Target, a DUF86 domain-containing protein from Actinomycetes: MSRTEPELLRTALLHLDFIDEYASMDLEQSVVVDAIALRLAGMIDALSGLPAPVLDDLFGEDWSAMRGLRNRIAHGYHLVAPEVLRITVIEELPDVREIIESRLRTS

Starting nanobody (VHH), numbered sequentially along its chain: QVQLVESGGGLVQPGRSLRLSCAASGYRLFSNYMAWYRQAPGKQRELVASILSNGSTNYADSVKGRFTISRDNGKNTVYLQMNSLKPEDTAVYYCNVFDSDYWGQGTQVTVSS

Predicted structure:
């Protein structure tokens, strides 16, 4: 029984909500950064359940970079350094959230 | 479509300089990390230098003090200034965005006397 597109999108938003909560904490603490990394992986895993055409519509070629991030987390890598995670949270995730929310509003 | 276009390579004598450029198009997000890699014949592709959108840089030990990475965030363009080139710098140089699966054709740098 496959999860529906709205279910997968809402699951990704749940992970983003946790990341927003963690980002208000002390990002110098490794436990906070590790929690963010795990939630990033959870978000990307939820999105990976979507059909390829849907992922292409939402993210285009950026999806390959998101998969790369997920693979690094899965293999025990951080995405290079905690600073990369901090910048991703600040610079990239607001737009990811808007893309997902916009899709839910129109589906 | 994502396109990564490396340029600026060539044949130069040891001790000379080259400036590489990479234009990345098709990315709207996740371009906060860009990097240069190189691959010499018979060797694995290796990281040379990386740069974050906030300007922070990292270098392989073999190129520290000789190479400088920089970027133009408005154009998603990354540069590699290579000074004091050595024969061991001979390789095809590639840029990449955030561990993406997309790779360009690269640009050949050959350093020989």
């Amino acid at each position: 029984m496959s999860r529906t597109e709205p279910e997968l999108l809402r699951t990704a938003l749940l992970h983003l909500d946790f990341i927003d909560e963690y980002a208000s904490m002390d990002l110098e603490q490794s436990v906070v950064v590790d929690a963010i990394a795990l939630r990033l992986a959870g978000m990307i895993d939820a999105l990976s359940g979507l059909p390829a055409p849907v992922l292409d519509d939402l993210f285009g070629e950026d999806w390959s970079a998101m998969r790369g991030l997920r693979n690094r987390i899965a293999h025990g890598y951080h995405l290079v350094a905690p600073e990369v995670l901090r910048i991703t949270v600040i610079e990239e995730l607001p737009d990811v959230r808007e893309i997902i929310e916009s899709r839910l509003r129109t589906s | 479509q994502v396109q990564l276009v490396e340029s600026g390579g060539g044949l130069v004598q040891p001790g000379r300089s080259l400036r590489l450029s990479c234009a990345a198009s098709g990315y709207r997000l996740f371009s906060n990390y860009m990097a240069w890699y190189r691959q010499a014949p018979g060797k694995q592709r290796e990281l040379v230098a990386s740069i974050l959108s906030n300007g922070s840089t990292n270098y392989a030990d073999s190129v520290k003090g000789r190479f400088t990475i920089s970027r133009d965030n408005g154009k998603n363009t990354v540069y590699l200034q290579m000074n004091s080139l050595k024969p061991e710098d001979t390789a095809v140089y590639y840029c990449n965005v955030f561990d993406s699966d997309y790779w360009g054709q690269g640009t050949q740098v050959t350093v020989s006397s």

All structures here are computer models, and every effect on binding is predicted from them rather than measured.

## Variant 1: L29->F, N32->H

Both mutations lie in the binder's CDR1. The starting design has no reliable placement on the target, so its residues have no assignable contacts. Consider this pair, which tends to worsen predicted binding. The variant cannot be placed reliably either, leaving the loss unexplained, and the starting design remains the current lead.

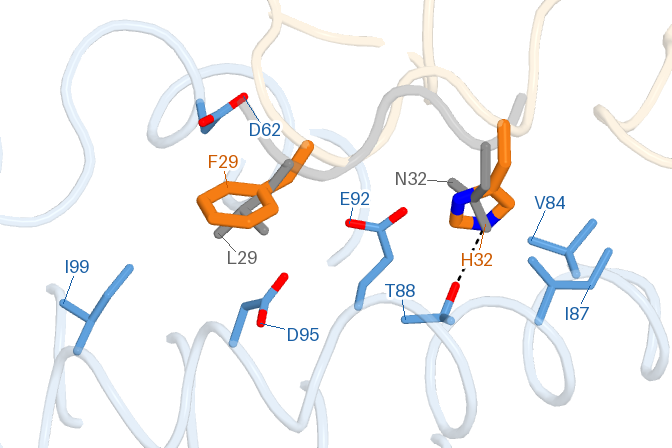
L29->F and N32->H with target D62, V84, I87, T88, E92, D95 and I99; close-ups show old side chains in gray, new ones in orange and target residues in blue. Here and below, any dashes link polar atoms that lie close in one sampled model; the text counts only contacts that most of the models share.

## Variant 2: F30->V, F98->W

Two binder phenylalanines with unknown partners change: F30 in CDR1 shrinks, and F98 in CDR3 grows. The predicted outcome is a loss of affinity. The pose stays uncertain, and neither mutation can be blamed alone.

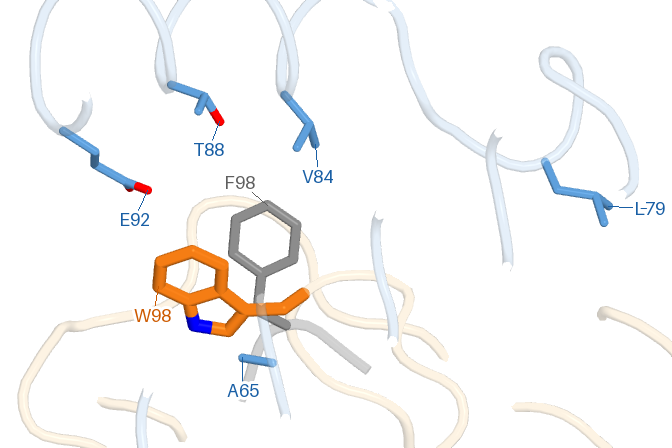
F98->W with target A65, L79, V84, T88 and E92.

## Variant 3: F30->E, S53->P

An acid replaces the binder's F30, and proline restricts the CDR2 backbone at S53. The predicted affinity class is compromised. Losing a hydrophobic ring or stiffening the loop could each matter, but there is no dependable pose to consult.

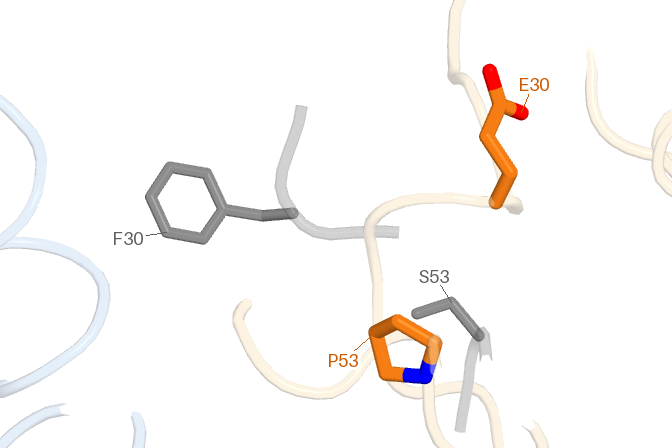
F30->E and S53->P, with the old binder laid onto the new pose and no target residue close enough to draw.

## Variant 4: Y33->R

The aromatic Y33 in CDR1, with no established contacts, becomes a flexible, positively charged residue. If the binder takes on this mutation, its engagement with the target is expected to be impaired. Tyrosine appears preferable here, though the uncertain placement hides the reason.

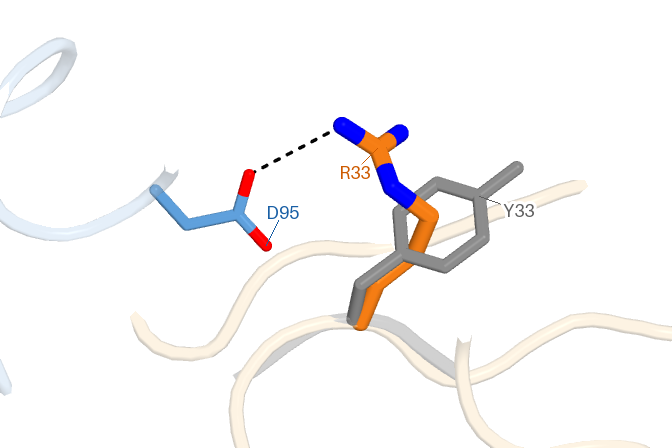
Y33->R with target D95, the old binder laid onto the new pose.

## Variant 5: F30->K, S56->A

The binder's F30 becomes positively charged, and S56 in CDR2 loses its hydroxyl. Predicted binding after these mutations is, tentatively, reduced. No trustworthy contacts emerge. Variants with either charge at position 30 fare poorly, hinting at a hydrophobic role, although each carries a second mutation.

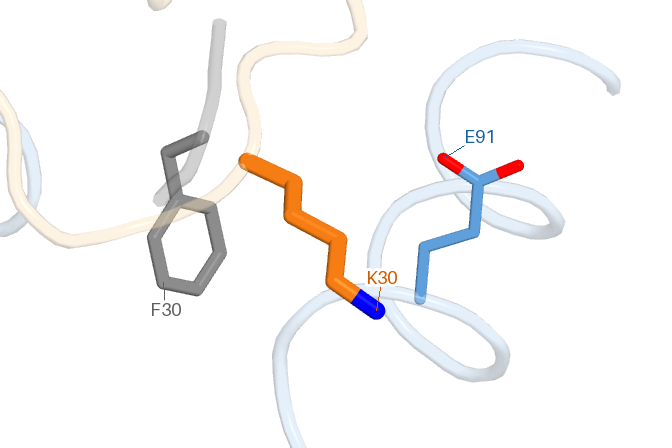
F30->K with target E91, the old binder laid onto the new pose.

## Variant 6: D99->T

This mutation removes a negative charge from CDR3, at a residue whose partners are unknown. The model suggests that it leaves affinity about where it was. The pose remains unresolved, and the threonine is not kept.

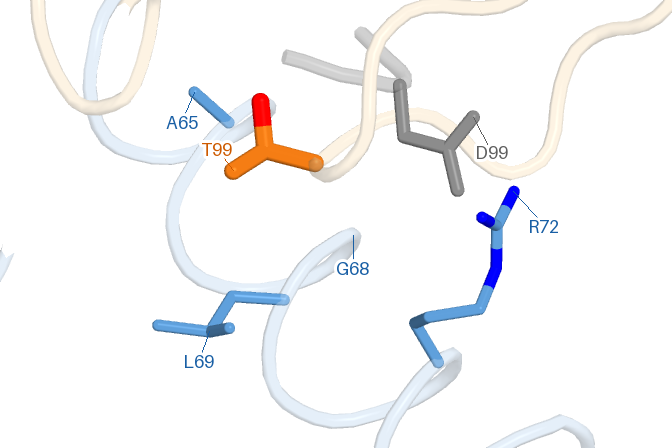
D99->T with target A65, G68, L69 and R72.

## Variant 7: Y27->W, S53->R

CDR1 receives a larger ring and CDR2 a positive charge, again at positions without defined contacts. Consider this combination, which tends to leave predicted binding alone. The binder still finds no convincing placement, and the two mutations may be neutral or may cancel.

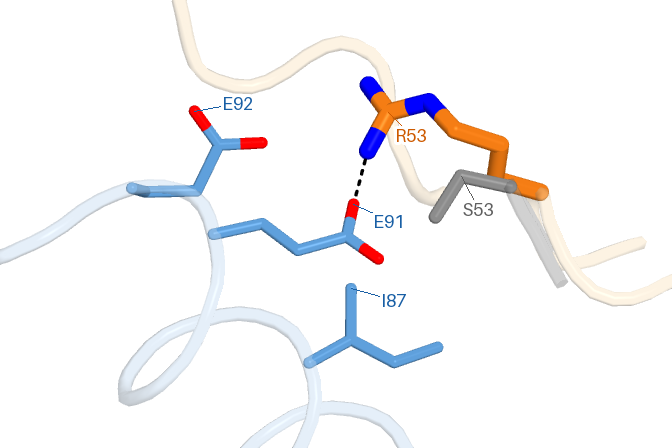
S53->R with target I87, E91 and E92.

## Variant 8: R28->H, F30->I

In CDR1, R28 becomes shorter and mostly uncharged, while F30 trades its ring for a branched chain. For this pair, the predicted outcome is a loss of affinity. No reliable contacts explain it, but hydrophobicity alone may not be enough at position 30. The starting design is still the current lead.

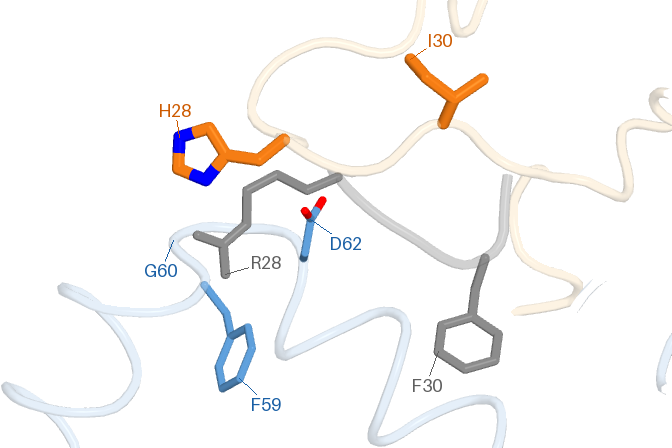
F30->I and R28->H with target F59, G60 and D62, the old binder laid onto the new pose.

## Variant 9: S31->T, D99->E

S31 in CDR1 and D99 in CDR3, neither with known partners, each gain one carbon and keep their functional group. The predicted affinity class is greatly improved, and this variant becomes the current lead.

The binder now has a credible pose, in which its T31 grazes target E92 and its E99 grazes target G68. Such light contacts do not explain so large a gain. Threonine may steady CDR1, or the longer acid may reach toward target R72, but neither mutation is tested alone.

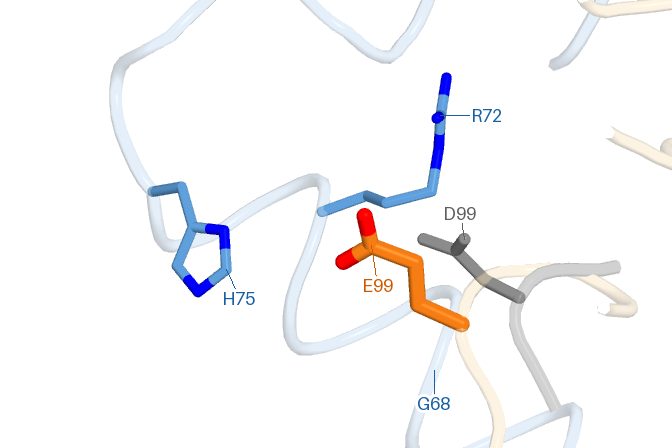
D99->E with target G68, R72 and H75.

## Variant 10: L52->I, Y102->S

In the current lead, L52 in CDR2 rests against target E83, V84 and I87, and Y102 in CDR3 lies against target S64. If the binder takes on both mutations, its engagement is expected to be enhanced. Both are carried forward in the new current lead.

I52 keeps target E83 and V84, while S102 only brushes target E61 and S64. Binder Q3 and V97 gain packing against target E61 and A65, respectively. Binder V2 and F30 lose theirs against target E61 and E92, and binder S53 loses a hydrogen bond to target E91. These scattered changes suggest that the binder settles a little differently, with no single contact accounting for the gain.

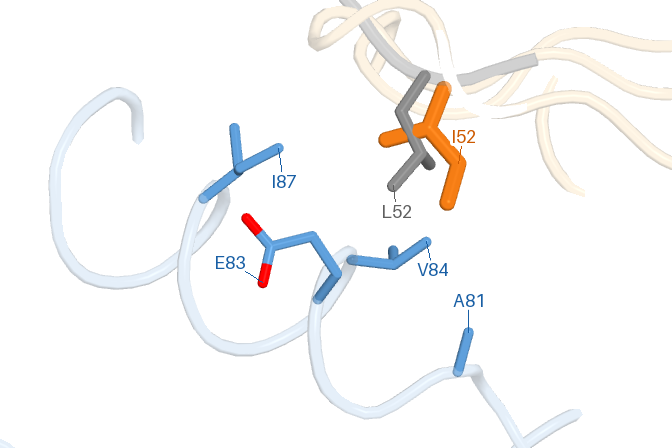
L52->I with target A81, E83, V84 and I87.

## Variant 11: L29->F, F98->Y

Binder L29 makes a backbone hydrogen bond to target D62 and packs against D62, E92 and D95. Binder F98 contacts target G68, L69, R72 and V84. Predicted binding after both mutations is, tentatively, unchanged, so the current lead stands.

F29 keeps the backbone bond and trades target E92 for V96 and I99. Y98 sits against target A65, L69 and V84 and hydrogen bonds to T88 and E92. Those two target residues lose their hydrogen bonds to binder N32 and the F30 backbone. F30 also leaves target L69 and engages D62, while binder R28 bonds to the backbone of target L58. The new interactions seem largely to replace existing ones.

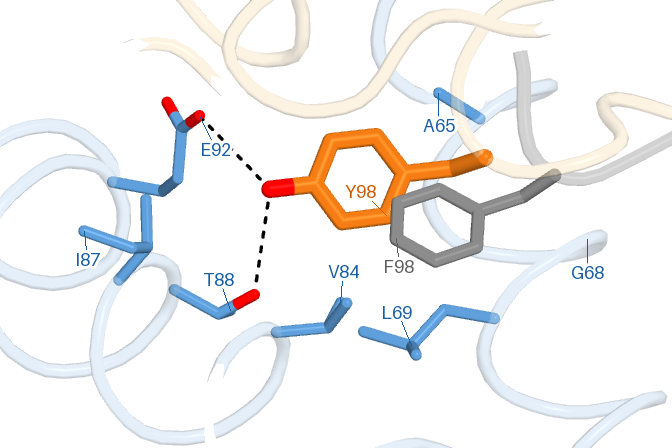
F98->Y with target A65, G68, L69, V84, I87, T88 and E92.

## Variant 12: S100->Y, S102->R

Two CDR3 serines become bulky residues. S100 packs against target S64, and S102 lightly touches target E61 and S64. The model suggests that the pair leaves affinity far lower than before. The binder no longer has a dependable pose. The larger side chains may crowd the target helix, although position 102 holds a tyrosine in an earlier, well-placed design, so bulk there is unlikely to be the whole cause.

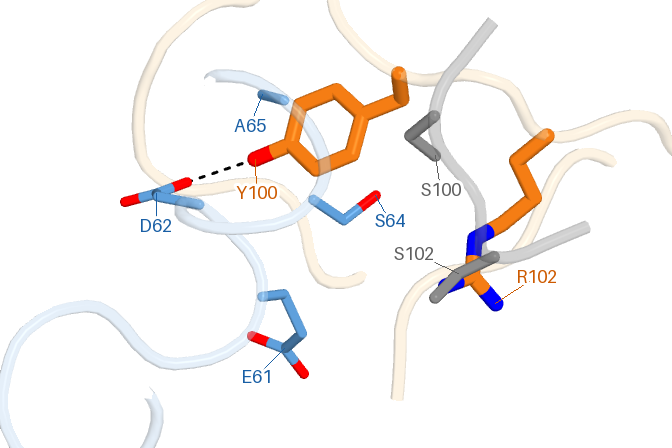
S100->Y and S102->R with target E61, D62, S64 and A65.

## Variant 13: F30->I, T31->N

Binder F30 nestles among target A65, M66, L69, T88 and V96, with a backbone hydrogen bond to E92. Binder T31 only skims that glutamate. Consider this pair, which tends to worsen predicted binding sharply.

The placement becomes uncertain again. Isoleucine probably cannot fill the largely hydrophobic site as the ring does. This fits the losses in the earlier variants that replace F30, though all of them, like this one, include another mutation.

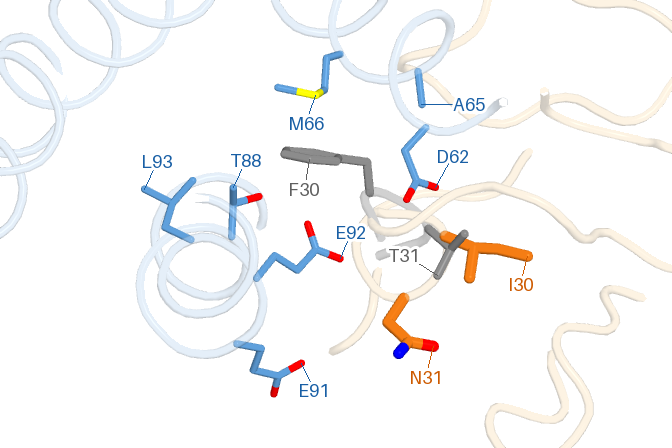
F30->I and T31->N with target D62, A65, M66, T88, E91, E92 and L93, the variant laid onto the earlier design's pose.

## Variant 14: L29->F

This time binder L29, which lies against target D62, E92 and D95, changes alone. The predicted outcome is a loss of affinity, and leucine stays.

F29 retains those contacts and the backbone bond to target D62, and adds target V96 and I99. Binder R28 also gains a hydrogen bond to the backbone of target L58. The added contacts do not explain the decline; perhaps the ring fits with some strain. The result also suggests that F98->Y offsets a cost of F29 in variant 11.

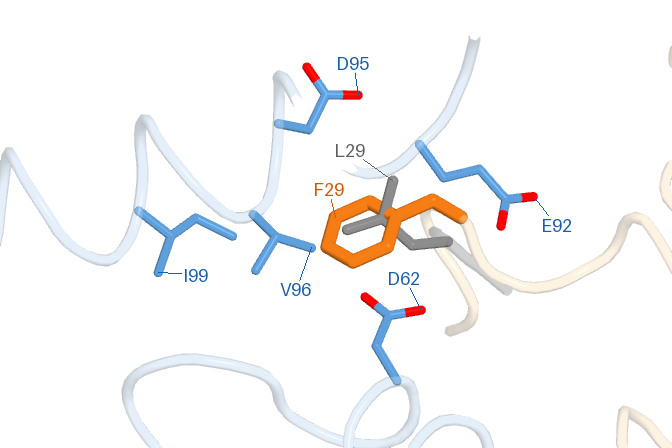
L29->F with target D62, E92, D95, V96 and I99.

## Variant 15: S100->I, D101->S

In CDR3, S100 rests on target S64, and D101 forms a salt bridge with target R67. The predicted affinity class for the pair is compromised.

I100 makes only glancing contact with target S64, A65 and G68, S101 has no stable partner, and binder V97 loses target A65. The missing salt bridge is a plausible cause, with little new packing to compensate.

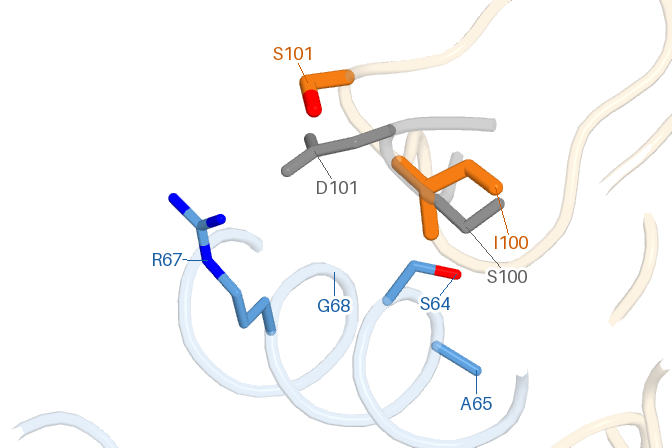
S100->I and D101->S with target S64, A65, R67 and G68.

## Variant 16: S100->L, D101->G

The same binder residues, partners of target S64 and R67, now become leucine and glycine. If the binder takes on these mutations, its engagement is expected to be severely impaired.

L100 packs against target S64 and A65, but the salt bridge and the contact from binder V97 again disappear. Glycine may also loosen CDR3, which could explain the steeper drop, although its effect cannot be separated from the leucine's.

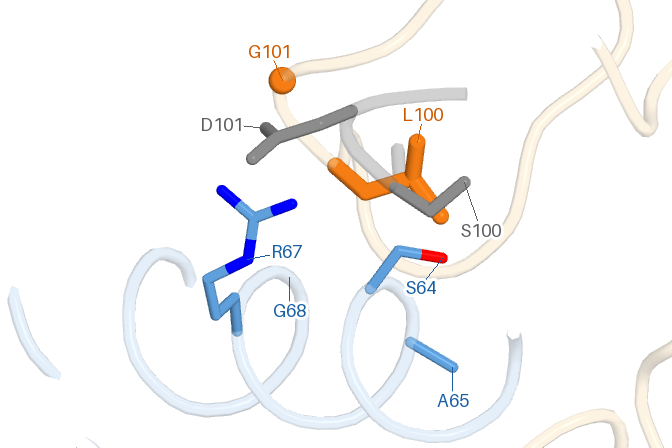
S100->L and D101->G with target S64, A65, R67 and G68.

## Variant 17: F98->M

In the current lead, still variant 10, F98 in CDR3 lies against target G68, L69, R72 and V84. Predicted binding after this mutation is, tentatively, much improved, and the methionine is kept.

M98 holds target L69 and V84, gains A65 and releases G68 and R72. Binder R28 switches its salt bridge from target D62 to D95, binder N32 gains packing against target V84, and binder V97 loses target A65. A flexible hydrophobic chain probably fits this patch between helices better than a rigid ring, and it may leave target R72 more accessible to binder E99.

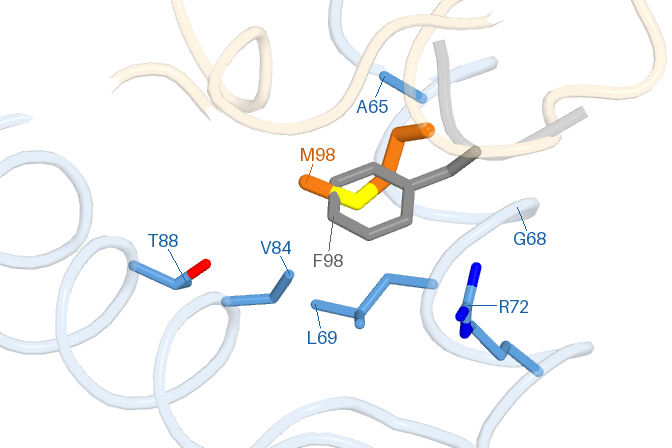
F98->M with target A65, G68, L69, R72, V84 and T88.

## The resulting design

Variant 17 is the best design overall, with a confidently modelled interface and far better predicted binding than the start. It carries S31->T, L52->I, F98->M, D99->E and Y102->S.

Final sequence: QVQLVESGGGLVQPGRSLRLSCAASGYRLFTNYMAWYRQAPGKQRELVASIISNGSTNYADSVKGRFTISRDNGKNTVYLQMNSLKPEDTAVYYCNVMESDSWGQGTQVTVSS

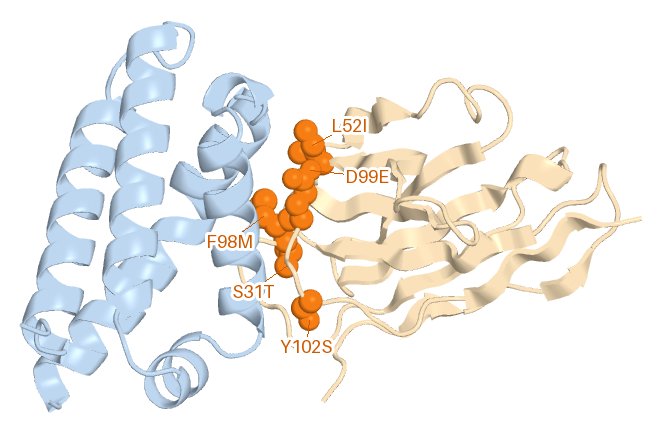
The whole final complex, with the target in pale blue, the binder in pale orange and side chains that differ from the start as orange spheres.

## What the target wants

The predictions favor hydrophobic side chains against the target's helical surface around A65, M66, L69, V84 and V96. The binder supplies a phenylalanine at position 30 and a flexible methionine at 98, the latter being the one gain traced to a single mutation. Binder N32, Y33 and I52 add packing around target V84.

Around this center, the favored design matches charges: binder E99 and D101 pair with target R72 and R67, and binder R28 with target D95. Binder Y27, N32 and N54 hydrogen bond to target S64, T88 and E83, respectively, while the CDR1 backbone bonds to target D62 and E92.

The predictions favor leucine over phenylalanine at binder position 29, and tyrosine over arginine at 33. On the evidence of paired mutations, they also favor keeping F30, a small residue at 100 and the acid at 101, and avoiding large side chains at 100 and 102 together.